# Substitutions in a minibinder against a DJ-1/PfpI domain protein

The target, a DJ-1/PfpI domain-containing protein from Chloroflexota: MTPWRTQQNNSTAVFLAAGFEEETVVSLLCQLREAGLPVSLIGLPSQPLTGNYGVTLCPDEILTDLPKDTIFHLIVIPGNGRSVHSLLISPRFHHFLKNTLAEDGYVAALDTAVPALETAGIPCYAANSAHYLRQNRIPLNDFISHLTRLTENSIPA

The 63-residue starting binder: FSEEDIEFVAEYKIDVAQVLKNLIEKGTEEQREFAEKEAKKFVRFLKEKLGEEAVREVLKILN

In silico complex, binder last:
């Protein structure tokens, strides 16, 4: 048993770059928070977090400001594909994604993120394939309910 | 890519290169165009900040 298991972190991260689909991201954030998940919106540095229709969001954290040893219990990647491309070329994105999965965390992809993530090979980072989850075209509210139950069952009491 | 990122680039350059390769070989035309442009920028950054050995390691994957 490693020391890090006793430092359980139940935080949820939404990783986002410019060019996202505003309706989906806002719905995702609202529904995760309504379900009681402790959500942080993580943006990329050096550009406003501006969506496809010009709506700008204020991130809770910038990727370059995250401590290197940060571990999330759940990472959600909402898409769209263009936004995901910016994440995929970020060395820091790979770091946090791998660290979360190595510590038995989960990575969840909304439908609009799945093609880019899978073409890039990201699902292979989950040694346990049950820790990479796809929306699989179910309604967003149903997917979030599933994620909430999954993360509650995985967190030690 | 910036000076703050050098540590992460050094550690994850192979992962980034593999993503770029996958997008070039298996992606849509838009993804290929994006990845080819970004690969040139990445190699230039590696040459300037990490040196020729890092460049050779990444080119081995991209080629």
């Amino acid at each position: 048993m490693t020391p890090w298991r006793t430092q359980q972190n139940n935080s949820t991260a939404v990783f986002l770059a410019a060019g996202f689909e505003e309706e989906t991201v806002v719905s995702l954030l609202c529904q995760l928070r309504e379900a009681g998940l402790p959500v942080s919106l993580i943006g990329l540095p050096s550009q406003p977090l501006t969506g496809n229709y010009g709506v700008t969001l204020c991130p809770d954290e910038i990727l370059t400001d995250l401590p290197k040893d940060t571990i999330f219990h759940l990472i959600v990647i909402p898409g769209n594909g263009r936004s995901v491309h910016s994440l995929l070329i970020s060395p820091r994105f790979h770091h946090f994604l791998k660290n979360t999965l190595a510590e038995d965390g989960y990575v969840a992809a909304l439908d609009t993120a799945v093609p880019a993530l899978e073409t890039a090979g990201i699902p292979c980072y989950a040694a346990n394939s049950a820790h990479y989850l796809r929306q699989n075209r179910i309604p967003l509210n149903d997917f979030i309910s599933h994620l909430t139950r999954l993360t509650e069952n995985s967190i030690p009491a | 890519f910036s000076e703050e990122d050098i540590e992460f680039v050094a550690e994850y350059k192979i992962d980034v290169a593999q993503v770029l390769k996958n997008l070039i070989e298996k992606g849509t035309e838009e993804q290929r165009e994006f990845a080819e442009k970004e690969a040139k920028k990445f190699v230039r950054f590696l040459k300037e900040k990490l040196g020729e050995e890092a460049v050779r390691e990444v080119l081995k994957i991209l080629n």

The site was mostly helical, with nonpolar target residues (L88, I89, P91, A120) among histidines (H85, H94, H95) and positive charges (K68, R82, R92, K98). The binder's first helix made most contacts, while its second covered R82, H85 and I89. All structures and binding effects here were computed, not measured.

Each round started from the best design so far, called the parent.

## Round 1: D15R/L20F

D15R/L20F left predicted binding about the same. The binder's D15 had touched target H94, salt-bridged K98 and hydrogen-bonded Y125. Arginine instead lay against Y125 and hydrogen-bonded the G121 backbone, while F20 firmed up a marginal contact with target I89. Gains and losses may have cancelled, and the parent stayed.

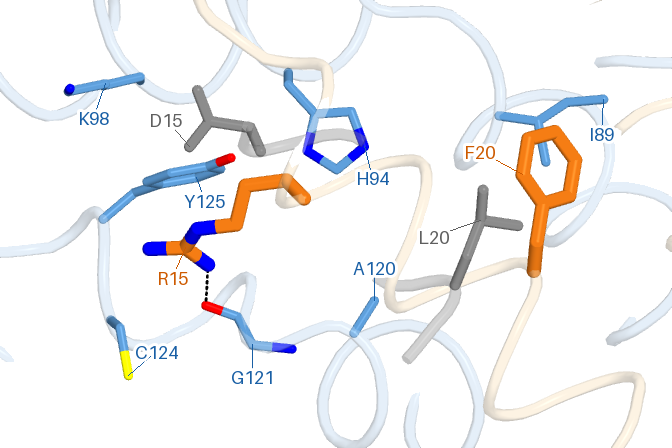
D15R/L20F with target I89, H94, K98, G121 and Y125; old side chains are gray, new ones orange and target residues blue. Only one of the repeated predictions is pictured each time, with dashes for its possible hydrogen bonds; only those that persist from model to model count as bonds in the text.

## Round 2: F8Y/G27P

With F8Y/G27P, predicted affinity was far lower. Y8 kept phenylalanine's contacts with target K68, P91, R92 and H95. P27 lost glycine's faint touch on T119, and binder Q31 let go of target H85. Proline may have strained the loop between the binder's first two helices.

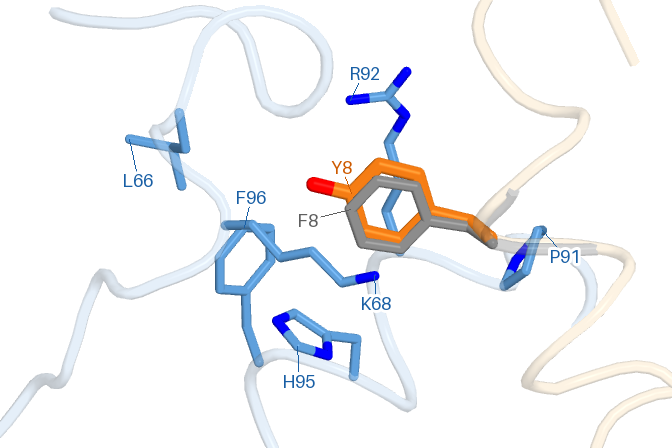
F8Y with target K68, P91, R92 and H95.

## Round 3: V16T/L20I

V16T/L20I made no real difference to predicted affinity. Threonine, valine's polar look-alike, held target I89 but lost P91, and I20 only grazed I89, as leucine had. Neither was kept.

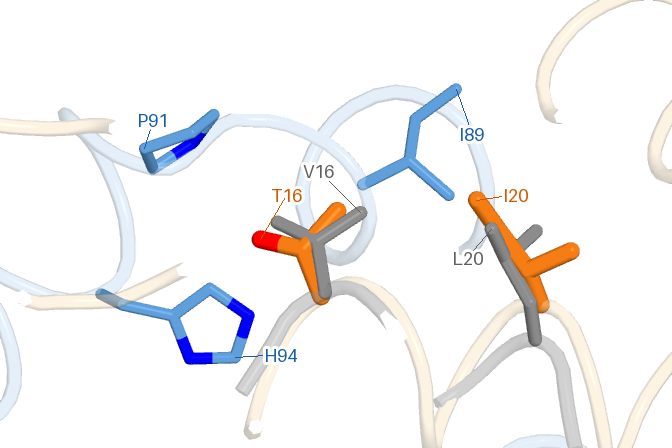
V16T/L20I with target I89, P91 and H94.

## Round 4: Y12M/G27K

The Y12M/G27K variant was expected to be a much weaker binder. Methionine still covered target P91, H94 and H95 and added K98, but lacked tyrosine's hydrogen bond to H95. K27 made no lasting contact, and nearby binder L23 lost target T119. That hydrogen bond had also vanished harmlessly in rounds 1 and 3, which casts suspicion on the loop substitution.

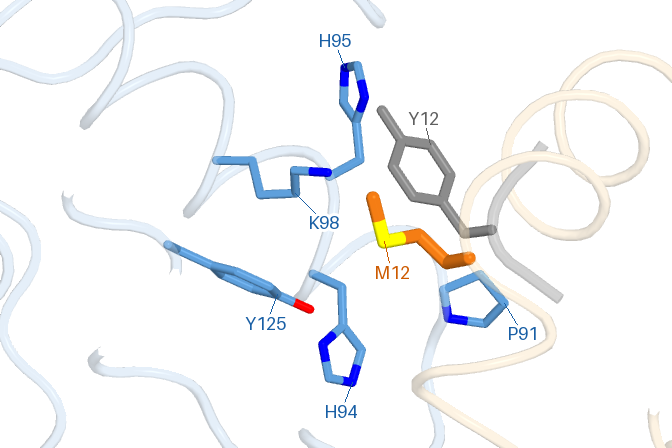
Y12M with target P91, H94, H95 and K98.

## Round 5: V16I/F34T

Predicted binding was weaker with V16I/F34T. I16 retained target P91 and T34 retained H85, but both lost I89. Uncovering that hydrophobic side chain plausibly explains the drop, though the substitutions were not tested apart.

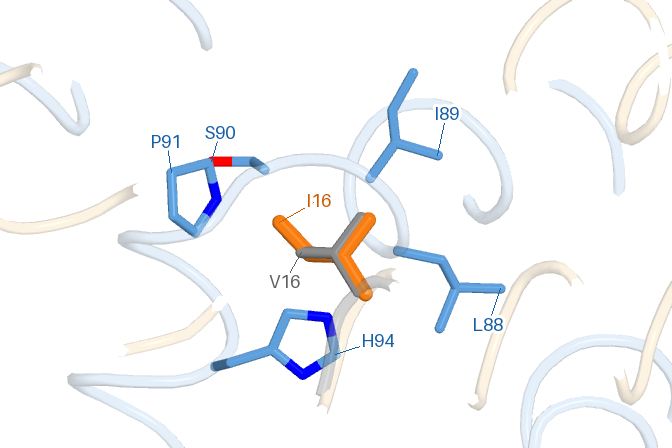
V16I with target L88, I89, P91 and H94.

## Round 6: F1Y/V9G

By the model, F1Y/V9G was about as likely to bind as the parent. Both original residues had rested on target P91. Y1 instead hydrogen-bonded the I89 backbone and G9 hardly reached P91, suggesting that this edge of the interface was forgiving.

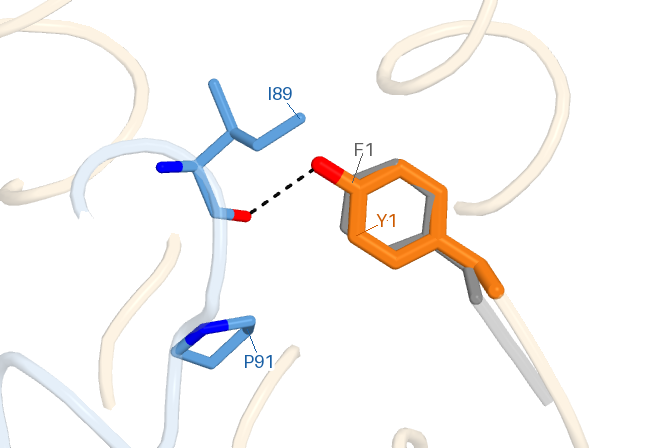
F1Y with target I89 and P91.

## Round 7: E7D/E30D

Predicted affinity held steady with E7D/E30D. The shorter acids lost the glutamates' salt bridges, from position 7 to target K68 and from position 30 to R82. Such pairs often add little when water competes for them.

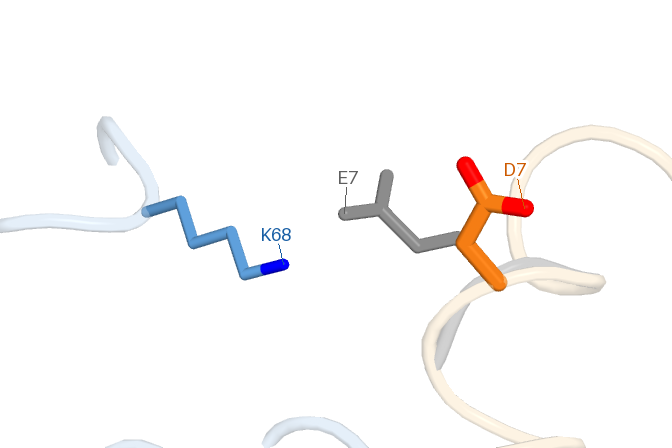
E7D with target K68.

## Round 8: D15K/N22E

D15K/N22E made predicted binding far weaker, and the binder shifted on the target. K15 abandoned H94, K98 and Y125 and merely brushed T119. Binder N22 had nestled against target A120 and hydrogen-bonded its backbone, whereas E22 bonded to H85. Since a positive charge at 15 had been tolerated in round 1, losing asparagine seems the likelier cause.

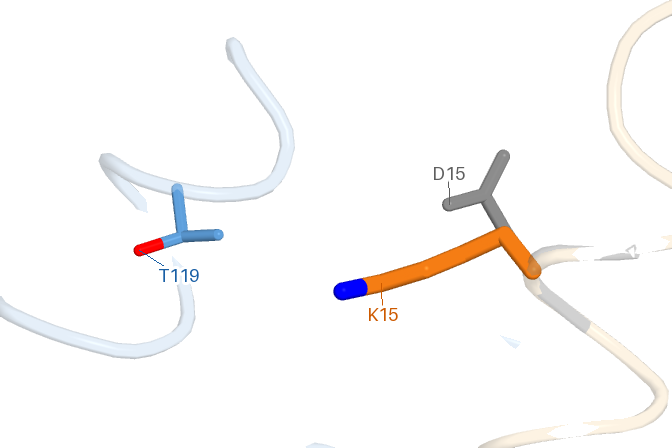
D15K with target T119, the old binder laid onto the new pose.

## Round 9: F8E/Y12W

F8E/Y12W was expected to bind about as well as the parent. E8 gave up target K68, P91 and H95 but salt-bridged R92. W12 lost the hydrogen bond to H95, yet its larger ring spanned P91, H94, H95, K98 and Y125, perhaps compensating. The parent was retained.

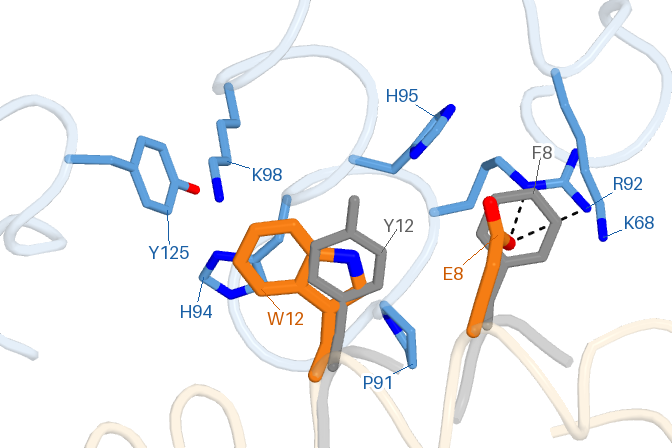
F8E/Y12W with target K68, P91, R92, H94, H95, K98 and Y125.

## Round 10: F8K/N22L

The model found F8K/N22L much less likely to bind. K8 kept only target H95 and brought a positive charge near K68 and R92, while binder E7 and E11 lost their salt bridges to K68. L22 touched T119, but its side chain could not hydrogen-bond the A120 backbone. Either change could have been costly.

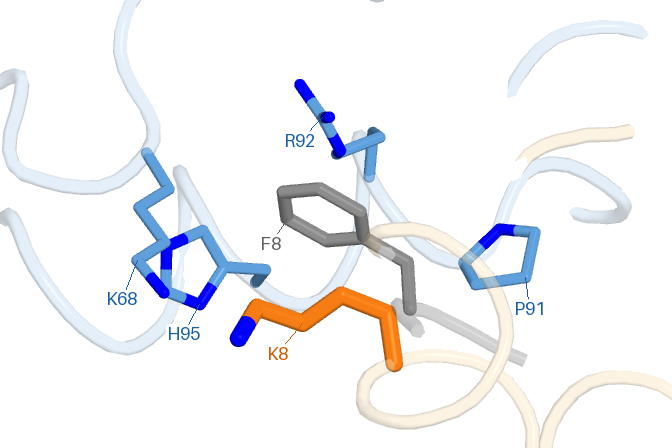
F8K with target K68, P91, R92 and H95.

## Round 11: L20S/N22D

L20S/N22D was far less likely to bind, by the model. No reliable pose emerged, so new contacts could not be read. Aspartate lacks the hydrogen-bond donor of asparagine's amide, which had probably served target A120. Replacing L20, which scarcely met I89, with serine may also have loosened the binder's core.

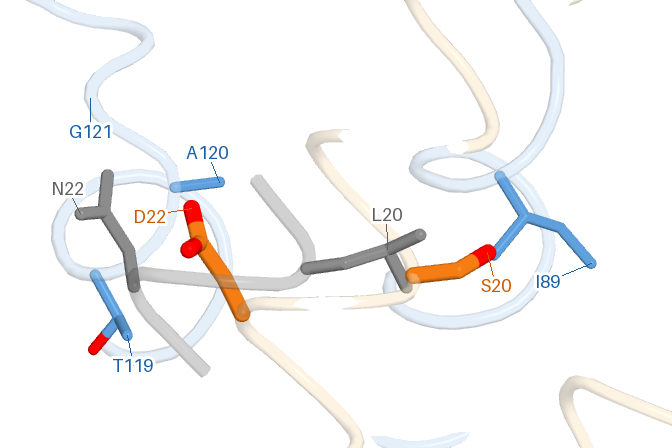
L20S/N22D with target I89, T119, A120 and G121.

## Round 12: D15Q/G27A

Predicted affinity was lower with D15Q/G27A. Q15 lost the salt bridge to target K98 and only skimmed H94 and Y125. A27 had no stable contact, and binder N22 lost its bond to the A120 backbone. Every replacement of G27 had accompanied a decline, hinting that the loop needs glycine's backbone freedom.

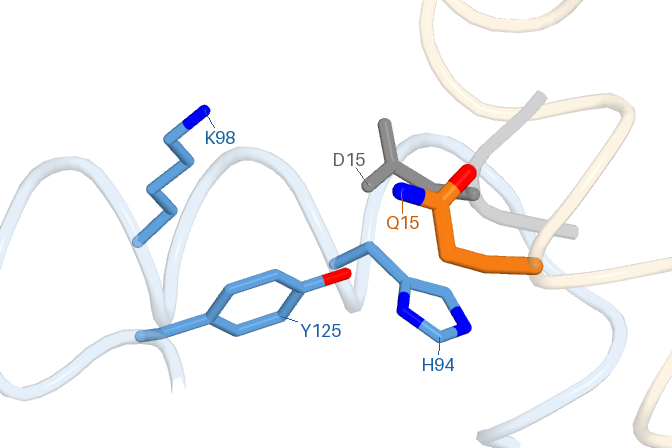
D15Q with target H94, K98 and Y125.

## Round 13: L23F/K49N

Predicted binding was stronger with L23F/K49N, which became the parent. Leucine had reached only target T119, whereas phenylalanine lay against H85, L88, T119 and A120. Binder F8 slipped off P91, and position 49 stayed clear of the target before and after. The ring's fuller coverage of a largely nonpolar patch probably explains the gain, though L23F was not tested alone.

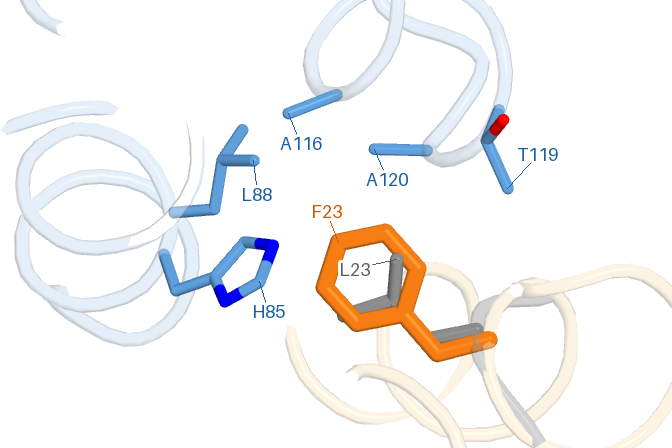
L23F with target H85, L88, A116, T119 and A120.

## Round 14: F1P/L20M

F1P/L20M raised predicted affinity and was carried forward. In this parent F1 no longer held the target, nor did P1, and M20 grazed I89 just as leucine had. Elsewhere, binder E4 gained a salt bridge to target R92 and N22 a hydrogen bond to the T119 backbone. The substituted residues' own contacts do not explain the improvement.

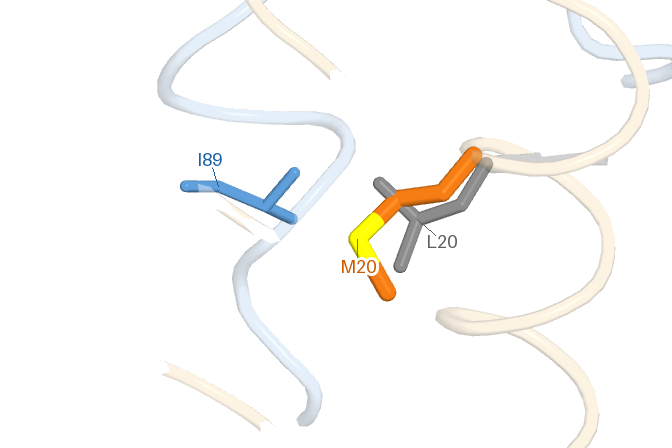
L20M with target I89.

## Round 15: D5E/K26L

D5E/K26L brought no clear change in predicted binding and was dropped. E5 lost aspartate's salt bridge to target R92, while position 26 remained at the fringe of T119. Once again, a salt bridge looked dispensable.

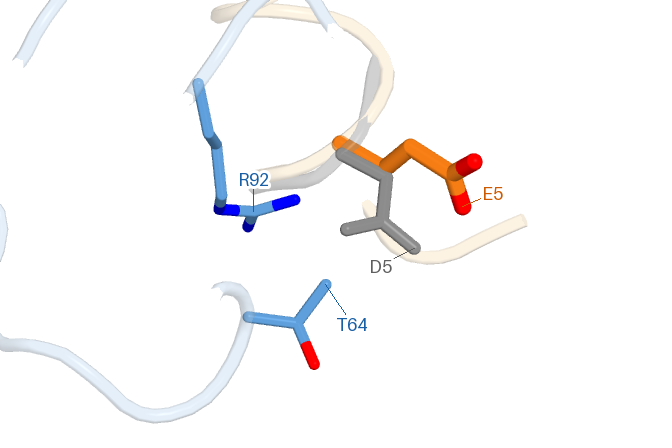
D5E with target T64 and R92.

## Round 16: D15A/E38H

With D15A/E38H, predicted affinity stayed level and the parent stood. Alanine kept target H94 but lost the polar links to K98 and Y125, and H38 leaned on I89 as glutamate had. This argues that losing D15's contacts was not the main problem in rounds 8 and 12.

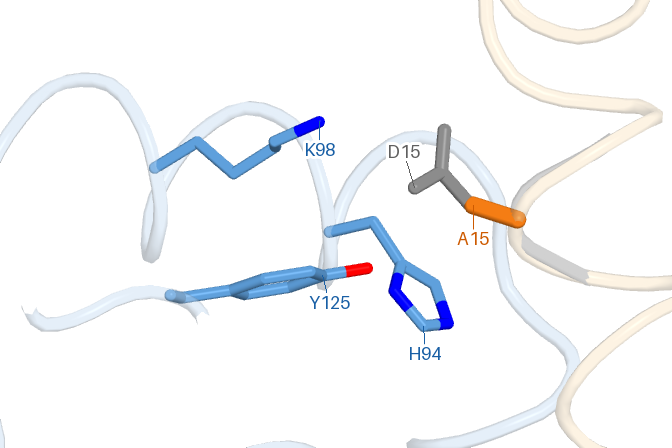
D15A with target H94, K98 and Y125.

## Round 17: M20I/E38T

Predicted binding was essentially unchanged by M20I/E38T, so neither was adopted. I20 lost methionine's slight contact with target I89, while T38 preserved glutamate's. Position 38 evidently accepted quite different side chains.

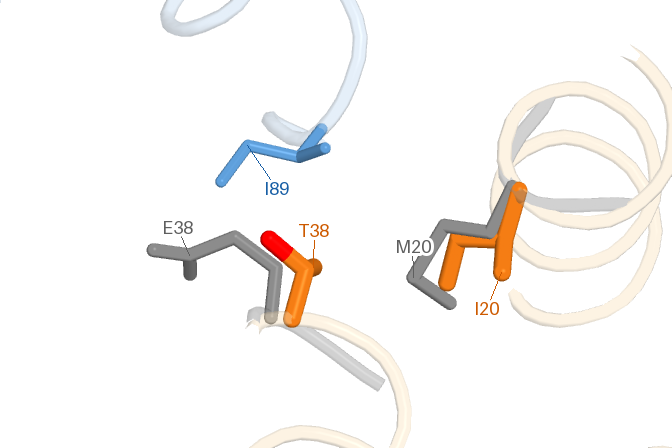
M20I/E38T with target I89.

## The best design

The best design came from round 14 and carried F1P/L20M/L23F/K49N: PSEEDIEFVAEYKIDVAQVMKNFIEKGTEEQREFAEKEAKKFVRFLKENLGEEAVREVLKILN

Its modelled interface was confident, and it was expected to be a much stronger binder than the starting design.

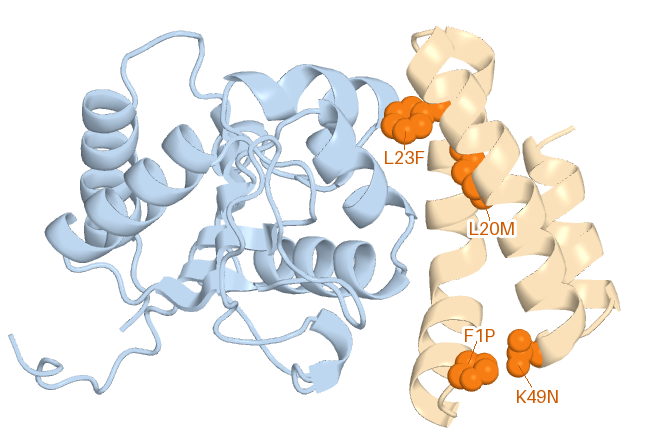
The final complex, with the target pale blue, the binder pale orange and side chains that differ from the start as orange spheres.

## What this target wants

Substitutions came in pairs, so individual preferences are inferences. The predictions favor phenylalanine at binder position 23, covering target H85, L88, T119 and A120. Beside it they favor N22, hydrogen-bonding the T119 and A120 backbone, and G27 in the loop. Every variant that replaced either had lower predicted affinity.

They also favor V16 and F34 over target I89, and an aromatic residue at 12 across P91, H94 and H95. Position 8, facing K68 and R92, did well with phenylalanine and tolerated glutamate alongside W12, while lysine looks best avoided. Position 20 accepted several large hydrophobic side chains, with methionine in the best design, but serine looks risky. Position 38 and the salt bridges from 5, 7, 15 and 30 appeared negotiable, so the predictions favor protecting the nonpolar coverage and backbone hydrogen bonds first.